# Nanobody design against a Bacillota solute-binding protein

Target, a solute-binding protein family 3/N-terminal domain-containing protein from Bacillota: MLDKLKRAALIGTGLLLLAGCSGGASDDASASSEAVAEETLTVGLDDTFAPMGFRDDNNEIIGFDVDLAKEVGERIGAEMVFQPIDWAMKETELDSGNIDMIWNGYAITPERAEKVLLSEPYIVDAQSIIVLKDSDIQTKADLEGKLVSTQQSSSSVDKIMEDESGIFGKLGGDLVLYPSNNNSFSDLESGRVDAIVVGEVYGRYYMKQSGKDIYRVLEDNFGEDEMAVAFKKDNTELQERVDAALADMKEDGTFDEIYDKWFYSE

Starting nanobody, numbered sequentially along the chain: QVQLQESGGGLVQAGGSLRLSCAASGSSVSIATVTWYRQAPGKQREWVATMLINGNTYYASSVEGRFTLSRDNAKNTVYLQMNSLKPEDTAVYYCNLNRGVDDYWGQGTQVTVSS

The predicted pose of the binder on its target:
């Protein structure tokens, strides 16, 4: 376990030396460099986007992306400052230098890759197929003859209907549509439907918060978006530092610890 | 601590009416999705009606036109007005309040519709 604060601020207090100031190796001379962050980086986010970045009951900014950013900052020697922004203006805030990065579930698209510099993807948001743990459904094809629920008027409806496998035409009945995803979860739990389709970020957070170990998420899904951190187009130095830290976090298990804090894992 | 208290159930003749109440404490009903479910003996729990945060309401086909959701923010309460009740409406009715990913449930109120 890493004691993150010790190296950042514990000492609290440099030398200074300033007493009559002649030589001598004083601890206050700061001759040894501290592991305290020497750099401040501003992370732009929409603080209404649970569980990625949002407000807790004490009005503090928390979330999966927030925890990742804080750990990256510790590894690269930077203090991360979180700046809520108007999400419609996120690229403008980046271009103006008001923020150093966008870190809030920023989906990778070809258009965005032309305008900003992107990290490697760090998380996927799929249109996930969720079943009860004991279900015999293992693949998308196993949905043949099964009852499936999803949120009405959602992209999940379109993605199920347009899926190249043709599975929509093979379901055990019409999609069972509800105004809210938690309605679909209730039907899954009661056994009124065999599977539900929901966005993975919402669904895994919902299942985590439920405290129930009754779900299984299929590897098959109805489409994926990859998410990355965004930087100003010419800031390759920062992008490379962030990518390296994220890669190290994945290798040493820290990424998985942060993931498991926020998301359901089978 | 969010808590929900259902009330207004009881015994009623077919064709009659009841109004169920779901009173919340610890959260405002105006920032939550509120759903009524019901469960008859030996049956699976089923969806009855949902009110979204924006006030839009949605109903199961079996109750549409007979049941009406409403919300009183000052009393922090959601109501289910049940008209033209049928013996098939006999069940325990549960209120659910959902705030993002947090689900809260009441203990339920019994509705019995005699023929």
């Amino acid at each position: 376990m890493l004691d993150k604060l010790k190296r950042a601020a514990l000492i609290g207090t440099g030398l200074l030396l300033l007493a009559g100031c002649s030589g001598g190796a004083s601890d206050d001379a700061s001759a040894s460099s501290e592991a305290v962050a020497e750099e401040t980086l501003t992370v732009g986010l929409d603080d209404t986007f649970a569980p990625m970045g949002f407000r807790d009951d004490n009005n503090e900014i928390i979330g999966f992306d927030v925890d990742l950013a804080k750990e990256v900052g510790e590894r690269i020697g930077a203090e991360m400052v979180f700046q809520p922004i108007d999400w419609a203006m996120k690229e403008t805030e980046l271009d103006s230098g008001n923020i150093d990065m966008i870190w809030n579930g920023y989906a990778i698209t070809p258009e965005r890759a032309e305008k900003v510099l992107l990290s490697e993807p760090y998380i996927v948001d799929a249109q996930s197929i969720i079943v009860l743990k004991d279900s015999d459904i293992q693949t998308k094809a196993d949905l043949e003859g099964k009852l499936v629920s999803t949120q009405q008027s959602s992209s999940s409806v379109d993605k199920i209907m347009e899926d190249e496998s043709g599975i929509f035409g093979k379901l055990g009945g019409d999609l069972v549509l509800y105004p809210s995803n938690n309605n679909s979860f209730s039907d899954l739990e009661s056994g009124r439907v065999d599977a539900i389709v929901v966005g993975e970020v919402y669904g895994r957070y919902y299942m985590k918060q439920s405290g129930k170990d009754i779900y299984r998420v299929l590897e098959d899904n109805f489409g994926e978006d990859e998410m990355a951190v965004a930087f100003k187009k010419d800031n390759t130095e920062l992008q490379e530092r962030v990518d390296a830290a994220l890669a190290d976090m994945k290798e040493d298990g820290t990424f998985d610890e942060i993931y498991d804090k926020w998301f359901y894992s089978e | 601590q969010v808590q929900l208290q259902e009330s207004g159930g009881g015994l009623v003749q077919a064709g009659g009416s009841l109004r169920l109440s779901c009173a919340a404490s610890g959260s405002s009903v105006s920032i939550a999705t509120v759903t009524w479910y019901r469960q008859a003996p030996g049956k699976q729990r089923e969806w009855v009606a949902t009110m979204l945060i924006n006030g839009n309401t949605y109903y199961a086909s079996s109750v549409e036109g007979r049941f009406t959701l409403s919300r009183d923010n000052a009393k922090n309460t959601v109501y289910l007005q049940m008209n033209s009740l049928k013996p098939e409406d006999t069940a325990v009715y549960y209120c659910n309040l959902n705030r993002g990913v947090d689900d809260y449930w009441g203990q339920g109120t019994q509705v019995t519709v005699s023929s």

All structures and binding effects described here are computed predictions, not measurements.

## CDR3 and the target's Asn182

The first candidate has glutamate in place of the binder's Asn98 and isoleucine in place of Asp102. Benchmarked against the starting design, it ranks higher for predicted binding and becomes the incumbent. Glu98 still rests against the target's Asn182 and also reaches Ser180 with a hydrogen bond. Ile102 packs against the target's Gln209, to which the aspartate was hydrogen-bonded. Nearby, the binder's Gly100 backbone gains a hydrogen bond to Asn182, while Thr50 and Asn96 lose theirs to the target. Either replacement could account for the gain, and both are carried forward.

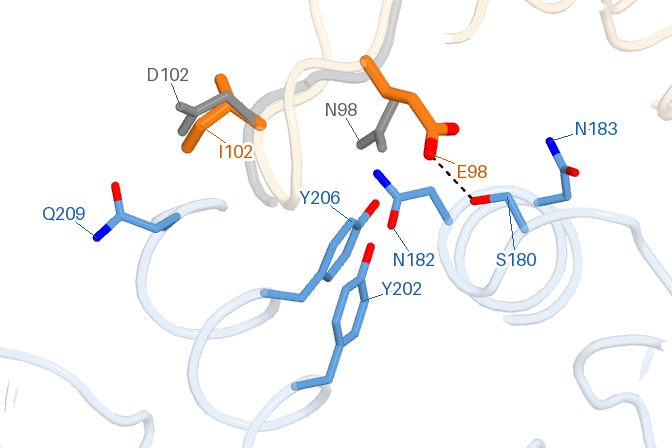
Glutamate in place of Asn98 and isoleucine in place of Asp102 near the target's Ser180, Asn182 and Gln209, with old side chains gray, new ones orange and target residues blue. These views use one predicted model apiece and draw its polar contacts as dashes; some don't hold up in repeat predictions, and the text doesn't count them.

With histidine in place of the binder's Asp103, predicted engagement of the target wanes sharply. The aspartate hydrogen-bonds to the target's Asn182 and Tyr206, whereas histidine keeps only the contacts with Tyr206. The binder's Gly100 backbone also loses its bond to the target's Tyr202. A ring may be too bulky here to preserve the loop's polar contacts.

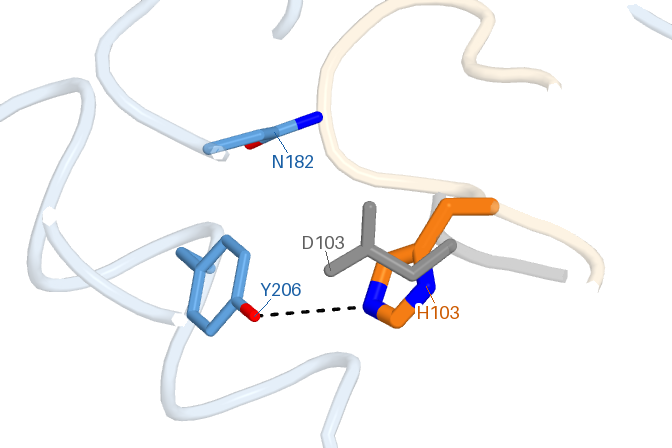
Histidine in place of Asp103, beside the target's Asn182 and Tyr206.

## CDR2 and CDR1

Per the model, lysine in place of the binder's Thr50, together with isoleucine in place of Leu52, probably lowers affinity greatly. Both original residues lie against the target's Pro179. The candidate cannot be docked reliably, so its new contacts are unknown. A long, charged lysine plausibly fits badly where a small threonine meets a proline ring, but this pair alone cannot assign the loss.

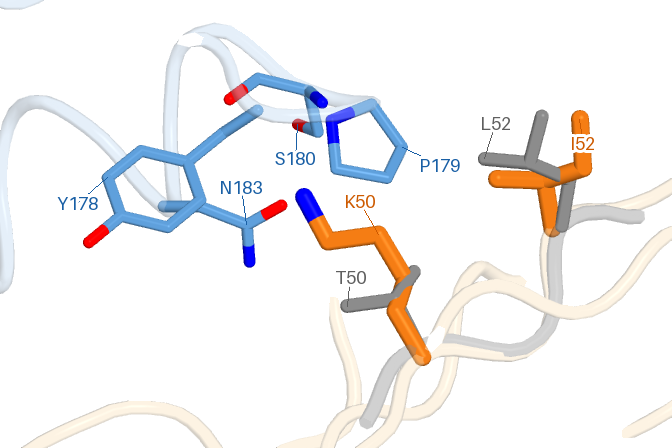
Lysine in place of Thr50 and isoleucine in place of Leu52, laid onto the incumbent's pose near the target's Tyr178, Pro179 and Asn183.

Serine in place of the binder's Thr35 ranks about level with the incumbent for predicted binding and is not adopted. Either residue hydrogen-bonds to the target's Asn183, and in this candidate the binder's Thr50 does too. The hydroxyl seems to be the useful part, with threonine's methyl group adding little.

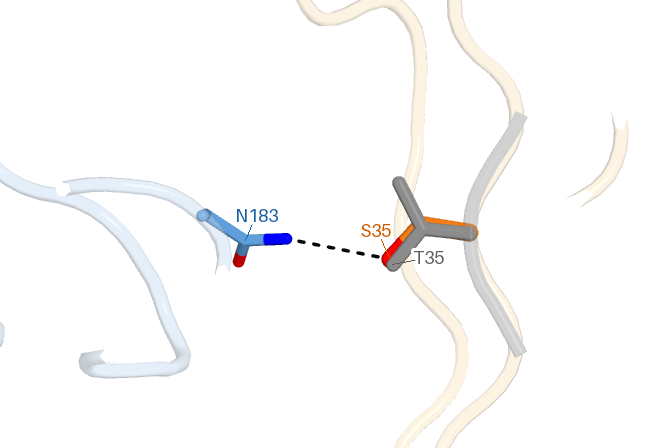
Serine in place of Thr35, beside the target's Asn183.

## CDR3 along the target's tyrosine-rich helix

Modelled engagement falls steeply with tyrosine in place of the binder's Asp103. The ring packs against the target's Tyr206 but makes none of aspartate's hydrogen bonds. The binder's Gly100 backbone also lets go of the target's Asn182 and Tyr202. New polar contacts elsewhere, including a salt bridge from the binder's Arg45 to the target's Glu189, do not compensate. As with histidine, a ring appears to unsettle the loop.

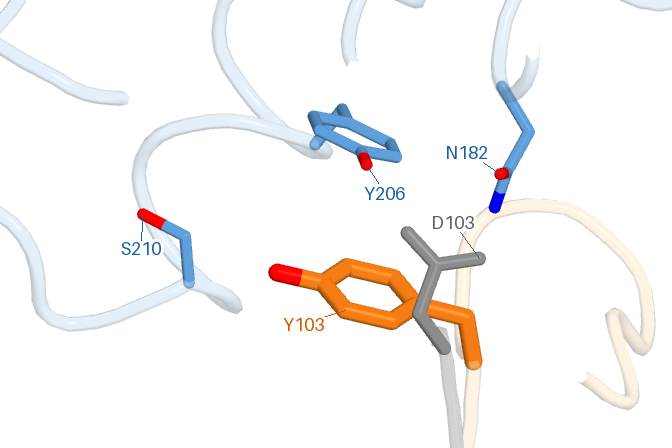
Tyrosine in place of Asp103, near the target's Asn182, Tyr206 and Ser210.

Isoleucine in place of the binder's Gly100, combined with arginine in place of Asp103, is expected to cut affinity severely. The incumbent uses these positions to hydrogen-bond to the target's Asn182, Tyr202 and Tyr206, and the candidate has no dependable pose. The branched isoleucine could restrict the backbone, or the long, positive arginine could be a poor substitute for a compact acid. Their effects cannot be separated.

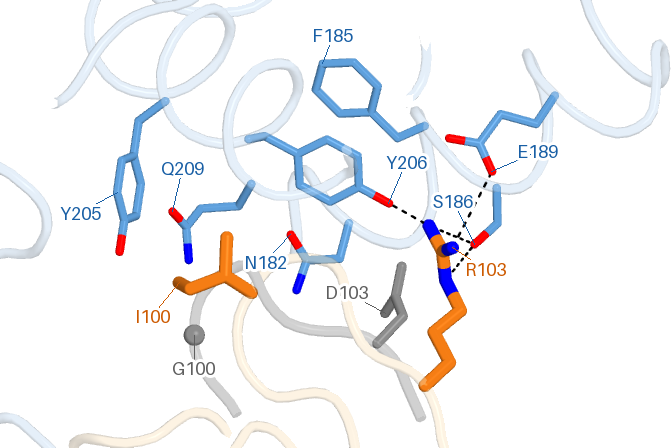
Isoleucine in place of Gly100 and arginine in place of Asp103, near the target's Asn182, Tyr205, Tyr206 and Gln209.

A candidate with isoleucine in place of the binder's Val101 and tryptophan in place of Ile102 ranks far below the incumbent for predicted binding. Position 101 still touches the target's Tyr202, Tyr205, Tyr206 and Gln209, and position 102 still touches Gln209. The contacts therefore do not explain the drop, though the added bulk evidently finds no new partners.

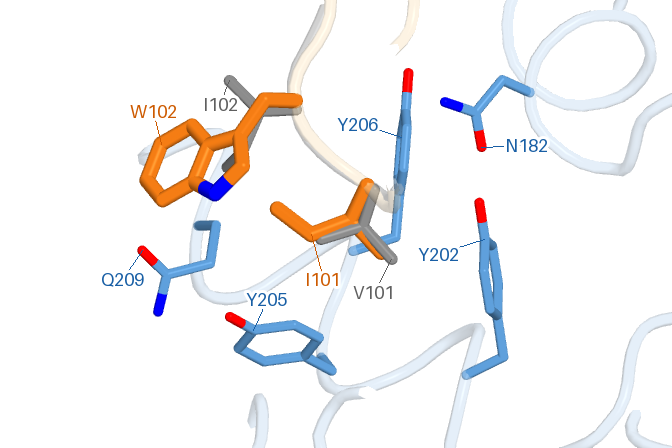
Isoleucine in place of Val101 and tryptophan in place of Ile102, against the target's Tyr202, Tyr205, Tyr206 and Gln209.

## CDR2 at the target's Pro179

With isoleucine alone in place of the binder's Leu52, predicted engagement stays essentially unchanged, and the incumbent stands. Leucine packs against the target's Pro179, while isoleucine only grazes it, so a snug fit here seems unimportant. This also points to Lys50 as the likely cause of the earlier loss in CDR2.

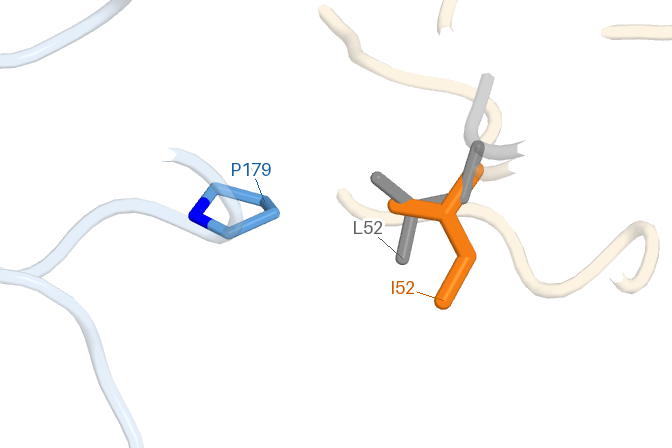
Isoleucine in place of Leu52, beside the target's Pro179.

## Both sides of the CDR3 loop

According to the model, aspartate in place of the binder's Ile102 and glutamate in place of Asp103 probably lower affinity. Asp102 trades packing on the target's Gln209 for the hydrogen bond it makes in the starting design. Glu103 keeps the bond to the target's Tyr206 but merely rests against Asn182. Lost nonpolar contact and an acid one carbon too long are both plausible causes.

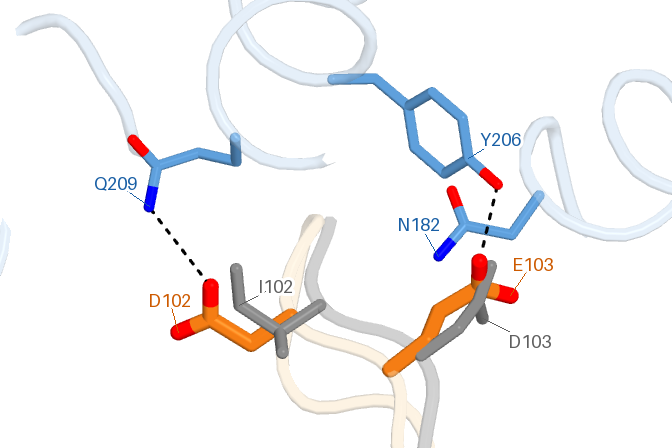
Aspartate in place of Ile102 and glutamate in place of Asp103, near the target's Asn182, Tyr206 and Gln209.

Compared with the incumbent, a candidate with isoleucine in place of the binder's Leu52 and tyrosine in place of Glu98 ranks lower for predicted binding. Ile52 again only brushes the target's Pro179 and is neutral alone, so the tyrosine is the likelier cause. It packs against the target's Asn182 and Tyr206 and hydrogen-bonds to Tyr202, but gives up Ser180. The binder's Gly100 backbone loses its bonds to Asn182 and Tyr202, suggesting that the ring displaces part of the loop.

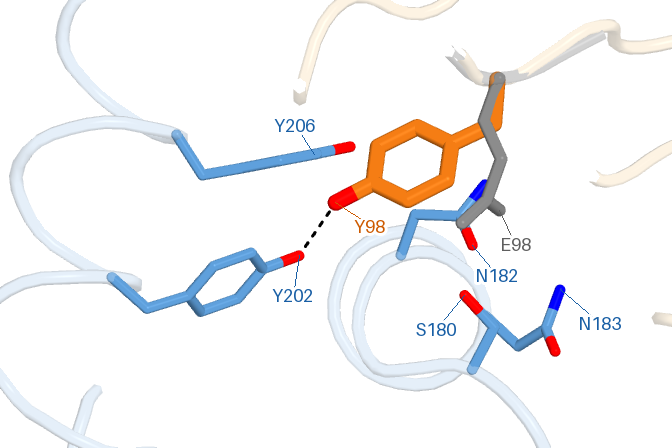
Tyrosine in place of Glu98, among the target's Ser180, Asn182, Tyr202 and Tyr206.

## The CDR3 tip

With tyrosine in place of the binder's Gly100, predicted engagement intensifies, and this candidate becomes the incumbent. Glycine offers only backbone hydrogen bonds, to the target's Asn182 and Tyr202. Tyrosine gives these up and packs against a new patch formed by the target's Thr48, Ala50, Phe54 and Arg55. The former partners stay occupied, since the binder's Val101 backbone now bonds to Asn182 and Glu98 to Tyr202. The binder's Arg45 also forms a salt bridge with the target's Glu189. The gain probably comes from covering more surface with a broad ring while preserving the polar network.

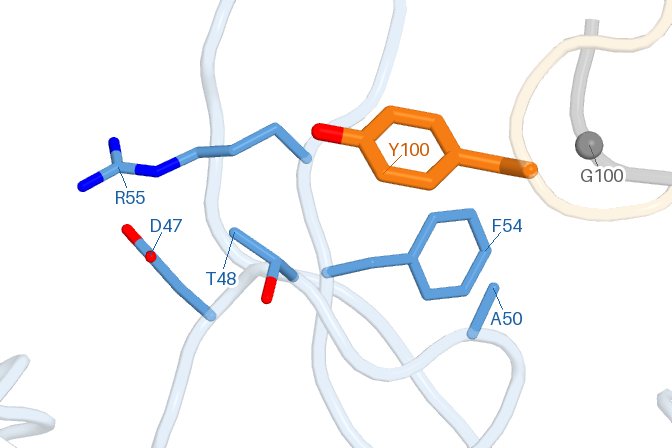
Tyrosine in place of Gly100, near the target's Thr48, Ala50, Phe54 and Arg55.

## CDR3 around the tip, and CDR2

Asparagine in place of the binder's Asp103 probably leaves affinity about the same, per the model, and is not carried forward. It keeps the hydrogen bond to the target's Asn182 but loses contact with Tyr206, while neighboring bonds rearrange. Asparagine is close to aspartate in size and shape, so a short polar group that bonds to Asn182 seems to matter more than negative charge.

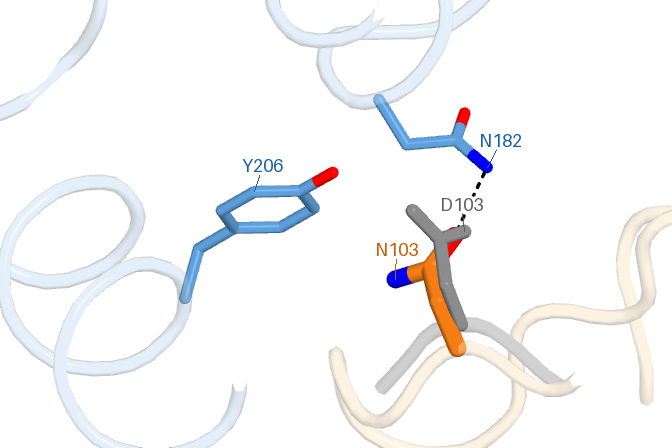
Asparagine in place of Asp103, beside the target's Asn182 and Tyr206.

Asparagine in place of the binder's Leu52, paired with lysine in place of Asp103, ranks far lower than the incumbent for predicted binding. No trustworthy pose emerges to show what becomes of the contacts with the target's Pro179, Asn182 and Tyr206. The loss fits the pattern of larger residues at position 103, although a polar residue against the proline may contribute.

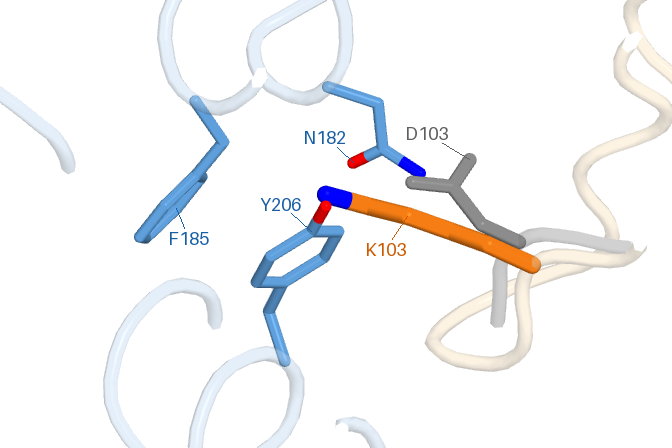
Lysine in place of Asp103, laid onto the incumbent's pose near the target's Asn182, Phe185 and Tyr206.

Computed engagement drops heavily with tyrosine in place of both Glu98 and Asp103 of the binder. In the incumbent, these acids between them hydrogen-bond to the target's Ser180, Asn182, Tyr202 and Tyr206. The candidate's placement is too uncertain to read contacts from. Each tyrosine also appears in an earlier unfavorable candidate, and Tyr100 does not rescue the pair.

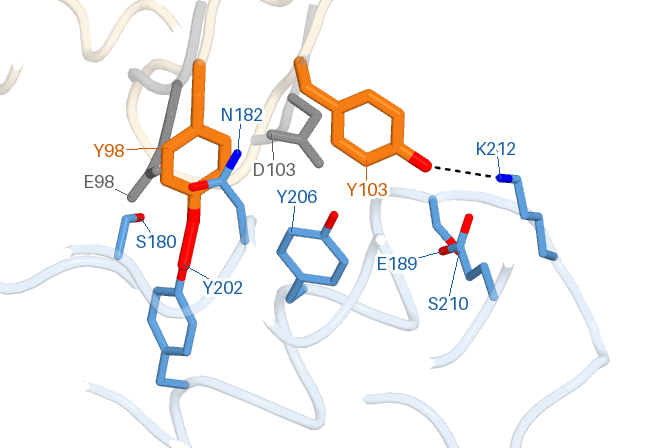
Tyrosines in place of Glu98 and Asp103, near the target's Ser180, Asn182, Tyr202 and Tyr206.

The model suggests that threonine in place of the binder's Ile102 lowers affinity. Isoleucine now packs against the target's Tyr205 and Gln209, whereas the smaller, polar threonine makes only glancing contact with Asn182 and Gln209. The binder's Tyr100 gains hydrogen bonds but slips off the target's Thr48 and Phe54. Isoleucine may thus both cover the helix and help position the loop tip.

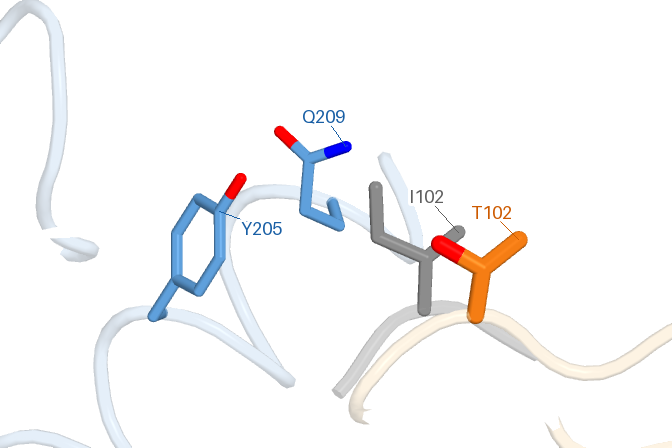
Threonine in place of Ile102, beside the target's Tyr205 and Gln209.

## What the target wants from a binder

The best design carries Glu98, Tyr100 and Ile102. It ranks far above the start for predicted binding, and its interface is modelled with confidence.

Its sequence: QVQLQESGGGLVQAGGSLRLSCAASGSSVSIATVTWYRQAPGKQREWVATMLINGNTYYASSVEGRFTLSRDNAKNTVYLQMNSLKPEDTAVYYCNLERYVIDYWGQGTQVTVSS

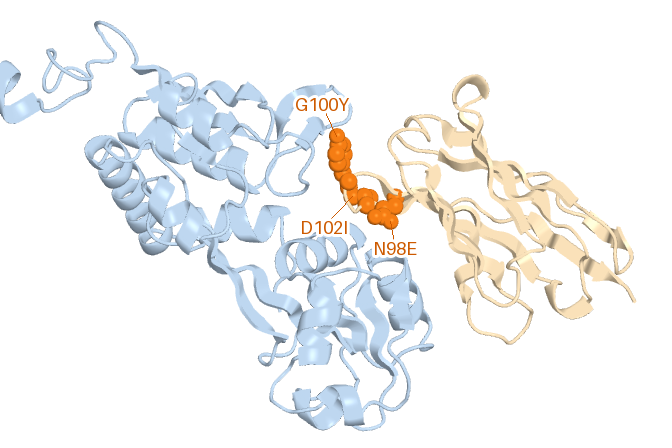
The whole final complex, with the target pale blue, the binder pale orange and the side chains that differ from the start shown as orange spheres.

The predictions favor a CDR3 that combines a polar core with well-sized packing residues. On the binder, position 103 needs a short polar side chain, aspartate or asparagine, that hydrogen-bonds to the target's Asn182. Glutamate at 98 suits the target's Ser180 and Tyr202. Tyrosine at 100 covers the patch around the target's Phe54, and the neighboring Arg99 pairs with the target's Asp57. Valine at 101 and isoleucine at 102 provide medium-sized nonpolar surfaces for the target's helix from Tyr202 to Gln209.

Outside CDR3, the predictions accept threonine or serine at binder position 35, facing the target's Asn183. They favor keeping Thr50 against the target's Pro179, with leucine or isoleucine at 52. The binder's Tyr37, Gln44, Arg45, Glu46, Trp47 and Tyr58 also contact the target, mostly between Tyr178 and Arg192, but their importance is untested.

The models argue most consistently against rings or long side chains at binder position 103, and also disfavor threonine at 102. Evidence from paired replacements further warns against lysine at 50, tyrosine at 98, and enlarging 101 and 102 together.